Target: a type II toxin-antitoxin system mRNA interferase toxin of the RelE/StbE family, from Gammaproteobacteria (possibly one domain of it).
Target sequence: MRVRWLALALRDLEGITDYIAQDSPGAALRMADRIELCVQGLERHPEQGRAGRVSSTRELVVTSTPYLVVYRLNTQSVDILRVLHGAQQWPPGGS
Starting nanobody, the first parent sequence: DVQLVESGGGLVQPGGSLRLSCAASESIFNTFRMAWYRQGPGEQRELVAVIFFGDRTFYADSVKGRFTISRDNAKNMVYLLMSNLRPEDTAVYYCNRSRSAPWGQGTQVTVSS

Modelled complex:
């Protein structure tokens, strides 16, 4: 299956790396590498994540980090929807 | 997969300038980041410069103020403009979109009088 990064996920990852880079640009790049490598694993194992909190999505914990990836399985692609810090509220919006 | 080919290296005197190019085989517009790395003789590969999706840039301390990374999405090109070159900038330079992606052959930069 092909992995497709949607625009919101790219903006999420940019925000994560910008935040970390305020302290260490090297650490920001290593975190981005770890997240991307974890997501690449979905090409071979698209169902490795757990059922997501939002219907029709799945969630993959990025090992050894506080981040998780929200994604959706299509017939021929894995769409990366969001990259969230585990402390962030998901889905958005207050109840 | 996107194929990346580095070029523009060469022999240059200290204080000189070079522009490295990285040609991509397909669109890089929605690529999260593009980066230049370098590996000197007997050294590990080190990060030089990064350009992100939103065009934010980061530089290694050793090259800040001397090197500029840029990209041209219409031409599928990433550039590294190197100025005020020093002998310690001598290395093979690589572009890459992620640490886990295959590395190309790189382009040799030699700064010597």
């Amino acid at each position: 299956m092909r992995v497709r990064w949607l625009a919101l996920a790219l903006r999420d990852l940019e925000g994560i790396t910008d935040y970390i880079a305020q302290d260490s640009p090297g650490a920001a790049l290593r975190m981005a590498d770890r997240i991307e490598l974890c997501v690449q694993g979905l090409e071979r194992h698209p169902e490795q994540g757990r059922a997501g909190r939002v219907s029709s999505t799945r969630e993959l914990v990025v090992t050894s980090t506080p981040y998780l990836v929200v994604y959706r399985l299509n017939t021929q692609s894995v769409d990366i929807l969001r990259v969230l810090h585990g402390a962030q509220q998901w889905p958005p919006g207050g109840s | 997969d996107v194929q990346l080919v580095e070029s523009g290296g060469g022999l240059v005197q200290p204080g000189g300038s070079l522009r490295l190019s990285c040609a991509a085989s397909e669109s890089i517009f929605n690529t999260f980041r593009m980066a230049w790395y370098r590996q000197g003789p007997g050294e590990q590969r080190e990060l030089v410069a990064v350009i992100f999706f939103g065009d934010r840039t980061f530089y290694a301390d050793s090259v800040k103020g001397r090197f500029t990374i840029s990209r041209d999405n219409a031409k599928n090109m990433v550039y590294l403009l190197m100025s005020n070159l020093r002998p310690e900038d001598t290395a093979v330079y690589y572009c890459n979109r992620s640490r886990s992606a295959p590395w190309g052959q790189g382009t040799q930069v030699t700064v010597s009088s």
Every structure and binding outcome below is computed, not measured in a laboratory. Residues are numbered straight along each chain.

## Trial 1: N30W/F32H

Q: In the binder's CDR1, N30 only grazes target L10, while F32 lies against target L10, L13, E14, T17, A32 and E36. What happens when both change, as N30W/F32H?

A: Predicted affinity is essentially unchanged, so the parent sequence stays. W30 still just grazes L10, and H32 keeps only slight contact with L10 and E36. Elsewhere binder R33 gains contact with A32, F53 with E14, and R97 a salt bridge to E36. These gains may offset what the smaller, more polar histidine gives up.

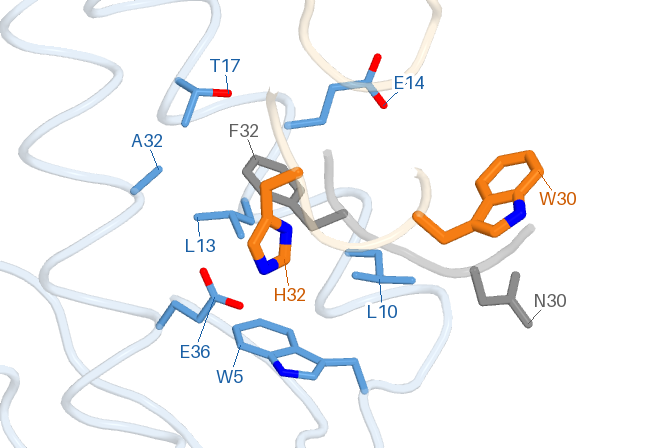
F32H and N30W near target L10, L13, E14 and E36, with the old side chains gray, the new ones orange and the target's residues blue. In every panel, a dashed line is a polar contact in that particular model; some don't hold up in repeat predictions, and the text doesn't count them.

## Trial 2: F32T/G54H/R56I/F58L

Q: The same parent sequence now takes four mutations. F32 has the broad contacts just described; in CDR2, G54 grazes target E14, R56 forms a salt bridge with D18, and F58 rests on A21 and P25. How does F32T/G54H/R56I/F58L fare?

A: It ranks worse and is dropped. The model settles on no reliable pose, so new contacts can't be read. One likely factor is R56I, since isoleucine has no charge to offer D18, but the four effects can't be separated.

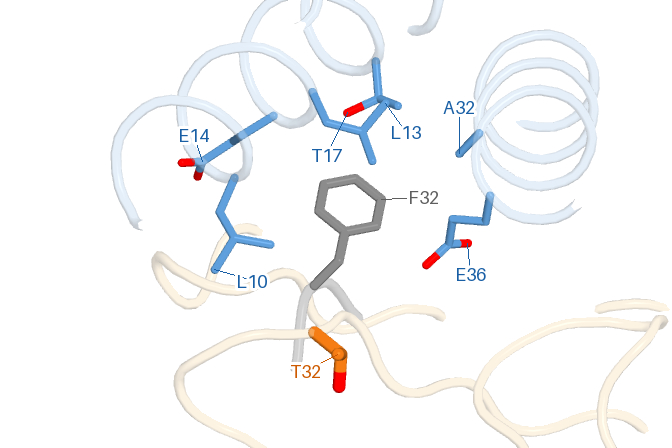
F32T laid onto the parent pose, near target L10, L13, E14, T17, A32 and E36.

## Trial 3: F52Y/G54I

Q: Binder F52, in CDR2, sits against target T17 and L29, and neighboring G54 grazes E14. Does F52Y/G54I help or hurt?

A: The pair is predicted to diminish binding, and the parent sequence is kept. No dependable pose emerges. Tyrosine's added hydroxyl may suit nonpolar L29 less well than plain phenylalanine does, though G54I could equally be to blame.

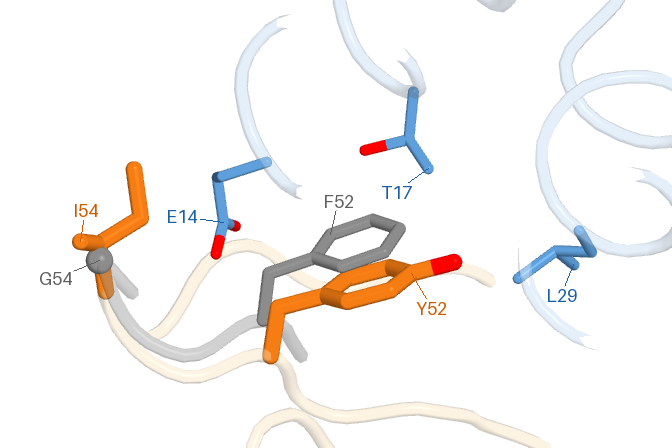
F52Y and G54I near target E14, T17 and L29.

## Trial 4: G54E/R99L

Q: G54 faces target E14 at a light touch, and R99, in CDR3, makes a salt bridge with target D33. What does G54E/R99L do?

A: Predicted affinity falls, so neither mutation is carried forward. The variant's pose is uncertain. Charge offers a plausible reason: G54E places an acid near an acid, and R99L removes the positive partner of D33. Which matters more is unknown.

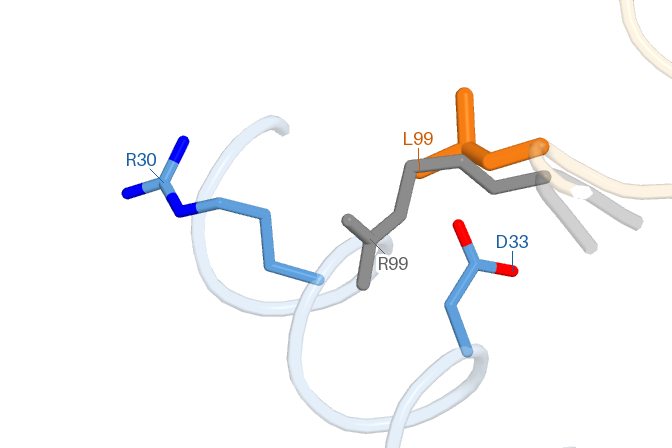
R99L near target R30 and D33.

## Trial 5: N30S/F32L/R33Q/S100R

Q: Three CDR1 mutations join one in CDR3. N30 grazes L10, F32 covers its wide patch, R33 forms salt bridges with target D33 and E36, and S100 hydrogen-bonds to target Q40. What comes of N30S/F32L/R33Q/S100R?

A: Predicted affinity is higher, and all four mutations enter the new parent sequence. S30 has no steady contact, and L32 keeps only E36. Q33 reaches L29 and A32 and hydrogen-bonds to E36, while R100 contacts D33 and L37 and forms a salt bridge with D33. F52 also gains A28, and R56 a salt bridge with E14. The added positive charge at 100 probably suits this acidic surface, but the gain belongs to the set.

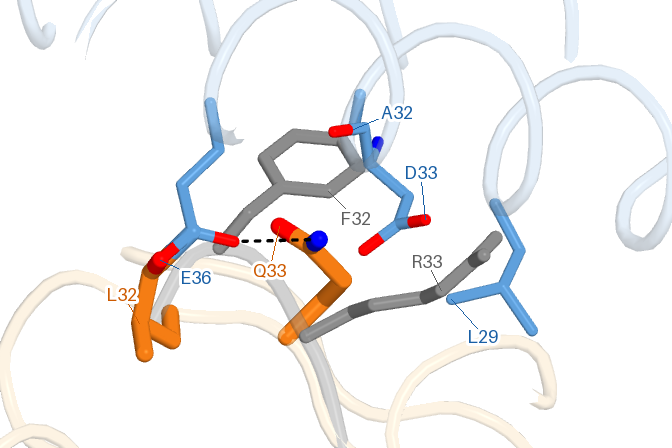
F32L and R33Q near target L29, A32, D33 and E36, with the old binder laid onto the new pose.

## Trial 6: R56G/R100Y

Q: In the new parent sequence, R56 bridges target E14 and D18, and R100 bridges D33 while touching L37. What if both arginines go, as R56G/R100Y?

A: The double mutant ranks far worse, and the parent sequence stands. Its pose can't be trusted in detail. Neither glycine nor tyrosine can replace the lost positive charges facing three target acids, which likely explains much of the drop.

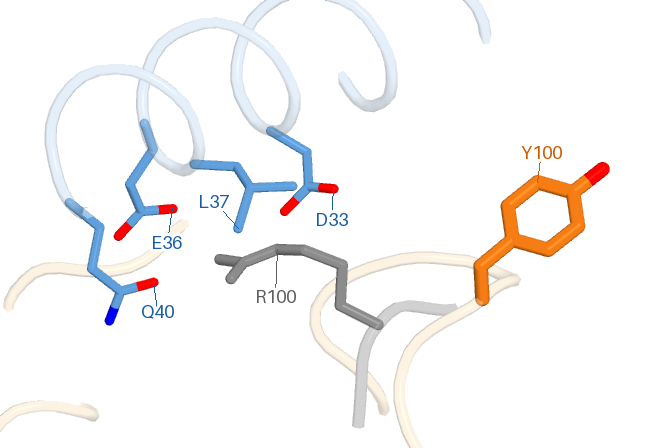
R100Y laid onto the parent pose, near target D33, E36, L37 and Q40.

## Trial 7: L32Y/F52Y

Q: L32 lies against target E36, and F52 now nestles among T17, A28, L29 and A32. Can tyrosine serve at both places, as L32Y/F52Y?

A: Predicted affinity is much lower, so both are rejected. No clear pose is available. At 52, a hydroxyl may be unwelcome beside the nonpolar A28, L29 and A32, but the result doesn't isolate either tyrosine.

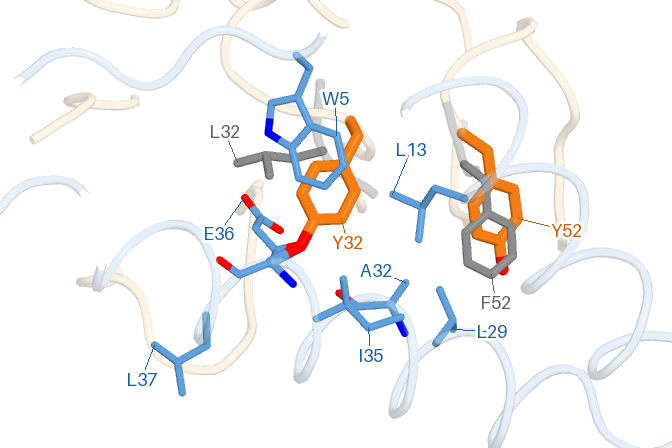
L32Y and F52Y near target W5, L29, A32 and E36.

## Trial 8: F52Y/R97K

Q: F52 has the same four target neighbors, and R97, in CDR3, forms a salt bridge with E36. How does F52Y/R97K compare?

A: It is predicted to diminish binding, and the parent sequence remains. New contacts stay unresolved. Lysine preserves the positive charge at 97, so charge loss can't be the cause; the tyrosine hydroxyl at 52 is a reasonable suspect, not a proven one.

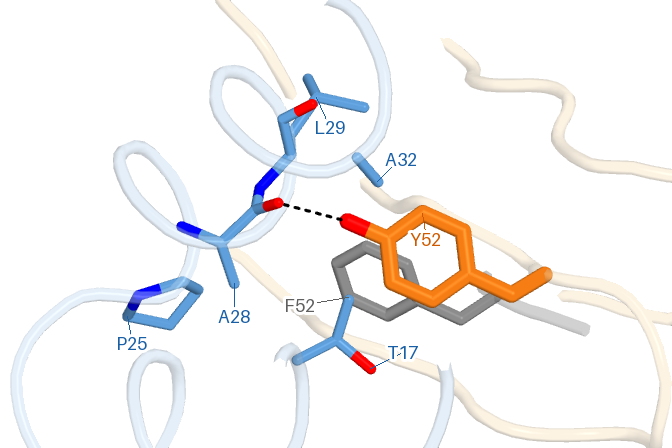
F52Y near target T17, P25, A28, L29 and A32.

## Trial 9: F58A/A101E

Q: F58 rests on target A21 and P25, while A101, in CDR3, has no steady target contact. What follows from trimming one and charging the other, as F58A/A101E?

A: Predicted affinity rises, and both mutations join the parent sequence. A58 keeps P25 but loses A21, E101 still makes no steady contact, and R100 no longer lies against D33, though its salt bridge there persists. The contacts don't explain this gain, and the two mutations aren't separated.

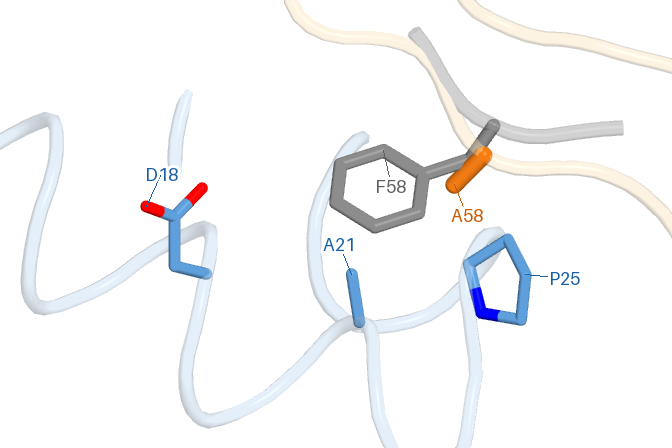
F58A near target D18, A21 and P25.

## Trial 10: L32P/Q33L

Q: L32 now touches target W5 as well as E36. Q33 touches L29 and A32 and hydrogen-bonds to E36. What does L32P/Q33L do to this pair?

A: Predicted affinity falls sharply, and the parent sequence is kept. The variant yields no firm pose. Leucine's side chain can't replace glutamine's hydrogen bond to E36, a probable part of the loss; proline's share is unknown.

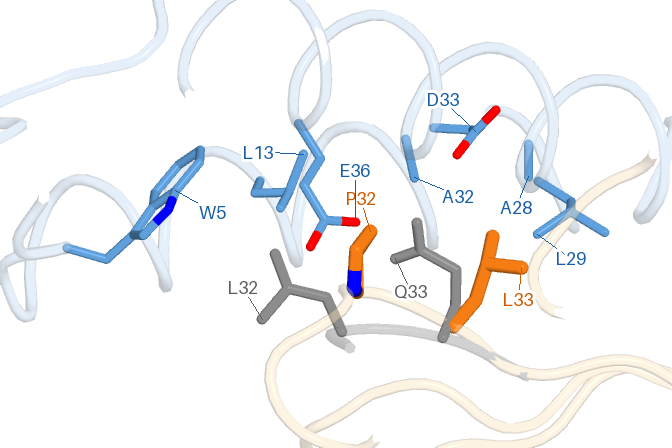
L32P and Q33L laid onto the parent pose, near target W5, L29, A32 and E36.

## Trial 11: L32Y/Q33I/A58F/R97V

Q: L32 and Q33 hold the contacts just listed, A58 rests on P25, and R97 now only grazes L29. Where does L32Y/Q33I/A58F/R97V land?

A: Far below the parent sequence, which stays in place. Here too the pose is unclear. Isoleucine, like leucine, can't hydrogen-bond to E36 through its side chain, which may contribute, but four simultaneous mutations leave the blame shared.

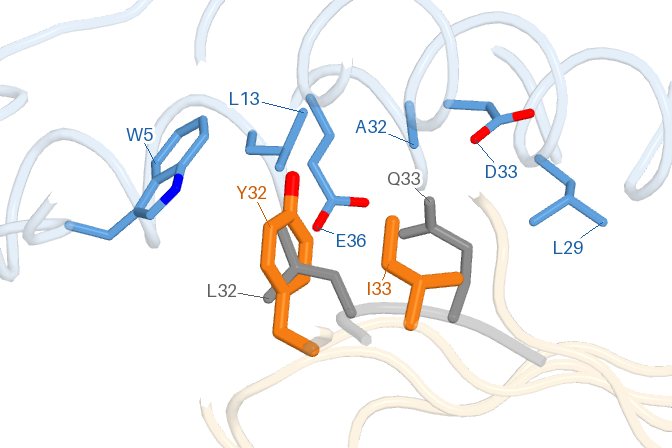
L32Y and Q33I near target W5, L29, A32, D33 and E36.

## Trial 12: L32P/R100I

Q: L32 contacts W5 and E36; R100 bridges D33 and touches L37. What is the effect of L32P/R100I?

A: The variant ranks far worse and isn't adopted. Its contacts can't be assigned. Isoleucine might still suit L37, but it has no charge for D33, and that is a likely cost alongside whatever proline does.

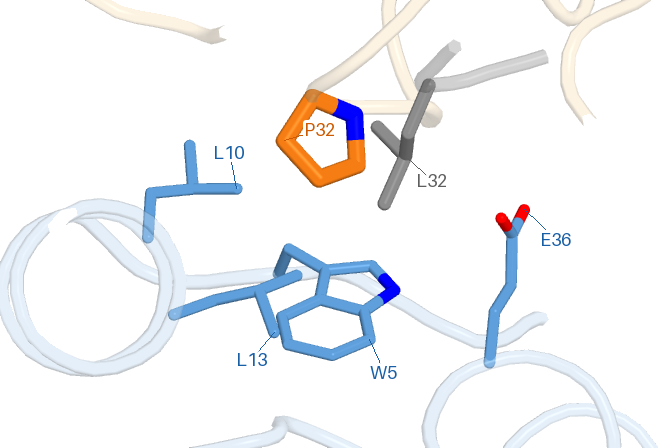
L32P near target W5, L10, L13 and E36.

## Trial 13: F53V/G54H

Q: In CDR2, F53 touches target L10, and G54 has no steady contact. What changes with F53V/G54H?

A: The pair is predicted to boost binding strongly, and both mutations enter the parent sequence. V53 shifts to L13 and E14, while H54 meets L10, R11 and E14 and hydrogen-bonds to E14. Histidine likely helps by supplying a polar side chain where glycine had none, though V53 may share the credit.

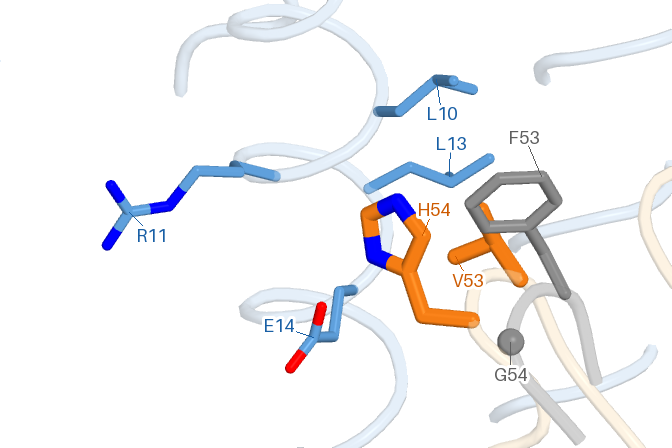
F53V and G54H near target L10, R11, L13 and E14.

## Trial 14: F52Y/R56Y

Q: F52 still sits among T17, A28, L29 and A32. R56 touches E14 and D18, with its salt bridge now to D18 alone. How does F52Y/R56Y score?

A: Predicted affinity is far lower, so the parent sequence holds. No trustworthy pose shows the new contacts. Tyrosine can't supply arginine's positive charge opposite D18, a likely reason, with F52Y possibly adding to it.

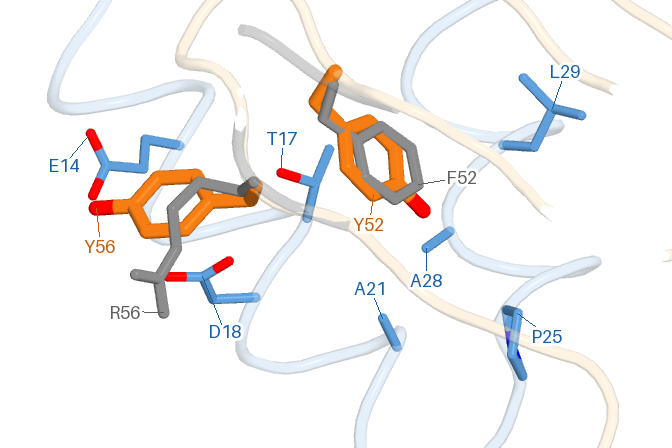
F52Y and R56Y laid onto the parent pose, near target E14, T17, D18, A28 and L29.

## Trial 15: T31I/V50W/H54R/S98L

Q: T31 has no steady contact, V50 touches L29, H54 contacts L10, R11 and E14, and S98, in CDR3, hydrogen-bonds to D33. What does T31I/V50W/H54R/S98L bring?

A: A large predicted loss of affinity; all four are discarded. The pose is unresolved. S98L swaps a hydrogen-bonding side chain for one that can't pair with D33, which may be part of the problem, but no single culprit can be named.

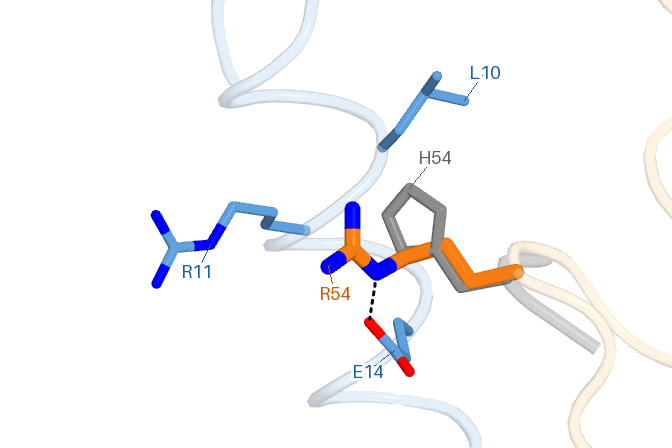
H54R near target L10, R11 and E14.

## Trial 16: S30K/V53M/H54Y/Y59F

Q: S30 grazes E36, V53 touches L13 and E14, H54 has its hydrogen bond to E14, and Y59 grazes P25. Does S30K/V53M/H54Y/Y59F improve on them?

A: It ranks far worse, and the parent sequence is retained. M53 adds L10 to its contacts, and K30 and F59 graze as before. Y54 keeps L10 and E14 but loses R11 and the hydrogen bond. The backbone of L32 gains a hydrogen bond to E36, while L47 loses L29. The missing bond at 54 may matter, yet these modest shifts hardly explain so large a drop.

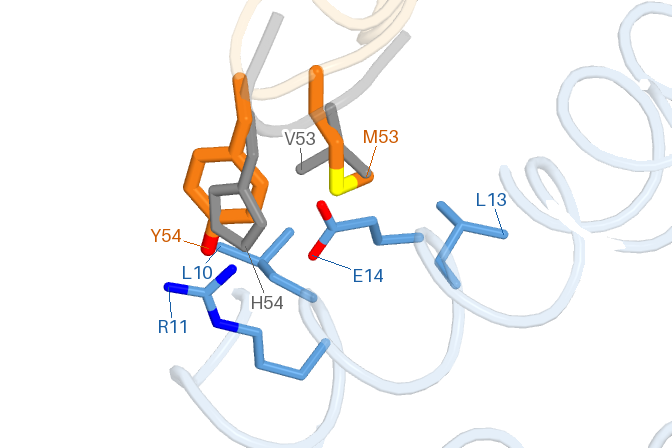
H54Y and V53M near target L10, R11, L13 and E14.

## Trial 17: L32R/Y59S

Q: L32 touches W5 and E36, and Y59 grazes P25. Could a positive charge at 32 pay off, in L32R/Y59S?

A: Predicted affinity is much lower, and the parent sequence stays. R32 does form a salt bridge with E36 and reaches Q40, but contact with W5 is gone. V53 loses L13 and E14, and H54 trades its hydrogen bond to E14 for one to T17. The new charge pairing probably doesn't repay these losses; S59 still grazes P25.

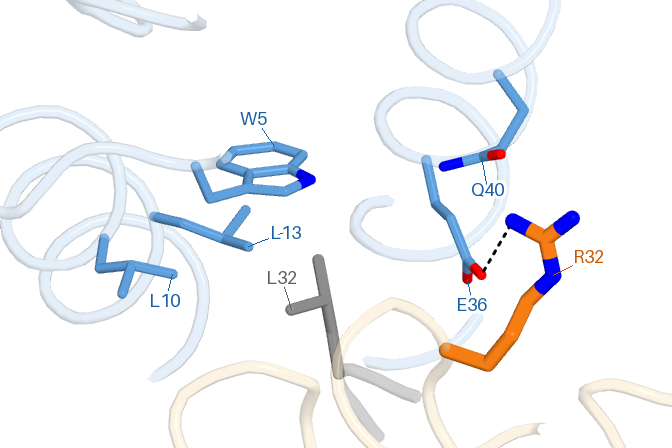
L32R near target W5, L10, L13, E36 and Q40.

## Trial 18: Q33A/H54G

Q: Q33 contacts L29 and A32 and hydrogen-bonds to E36; H54 contacts L10, R11 and E14, with a hydrogen bond to E14. What remains after Q33A/H54G?

A: Little, and the variant ranks far worse. A33 only brushes L29 and A32, G54 only brushes E14, and L47 loses L29. Two small side chains replace two that hydrogen-bonded to target acids, a likely reason for the drop, though the shares are unknown.

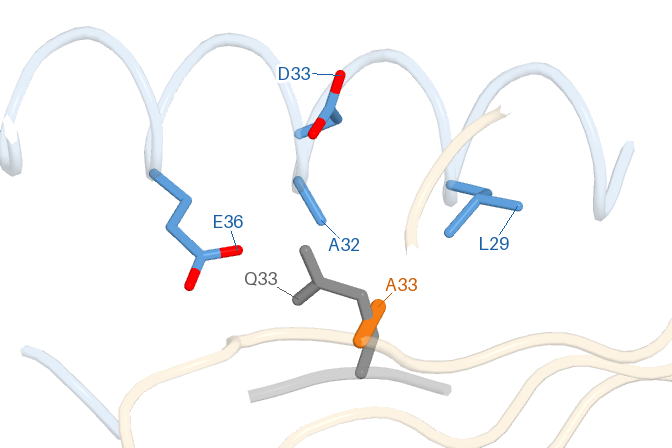
Q33A near target L29, A32, D33 and E36.

## The final design

The best design is the parent sequence from trial 13, carrying N30S/F32L/R33Q/F53V/G54H/F58A/S100R/A101E. It ranks far better than the starting nanobody.
Final sequence: DVQLVESGGGLVQPGGSLRLSCAASESIFSTLQMAWYRQGPGEQRELVAVIFVHDRTAYADSVKGRFTISRDNAKNMVYLLMSNLRPEDTAVYYCNRSRREPWGQGTQVTVSS

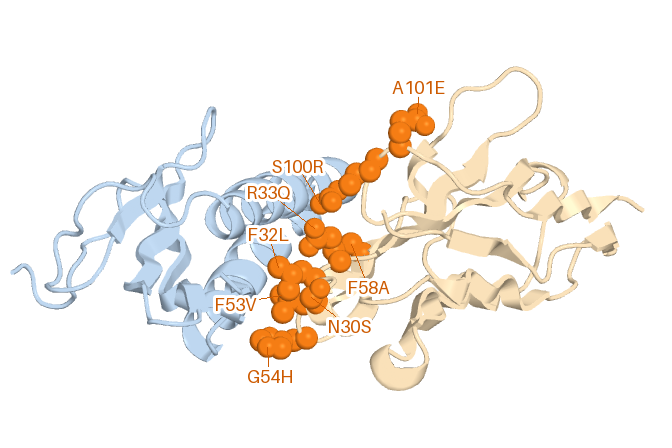
The whole final complex, with the target pale blue, the binder pale orange and the side chains that differ from the start as orange spheres.

## What this target wants from a binder

The predictions favor a binder that answers the target's acids, E14, D18, D33 and E36, while filling the nonpolar ground between them. Positive charge does this at R56, facing D18, and at R100, facing D33 and E36. Every uncharged replacement tried at either position ranks worse, always in company with other mutations.

Polar side chains that can hydrogen-bond suit Q33, opposite E36, and H54, opposite E14. Alanine, leucine and isoleucine at 33 all appear in much weaker variants. At 54, histidine arrives with the largest gain, but it also appears in an early losing combination, so its setting matters.

F52 is best left as phenylalanine against T17, A28, L29 and A32: tyrosine loses each time, though never tested alone. Leucine at 32 suits W5 and E36 better than the tyrosine, proline or arginine tried there, again in combinations. At 58, small alanine appears in the better design, for reasons the contacts don't show.

What to avoid, then, is stripping charge or hydrogen bonding from positions that face acids, and assuming that one new salt bridge repays lost contacts elsewhere. Single mutations would be needed to settle most of these points.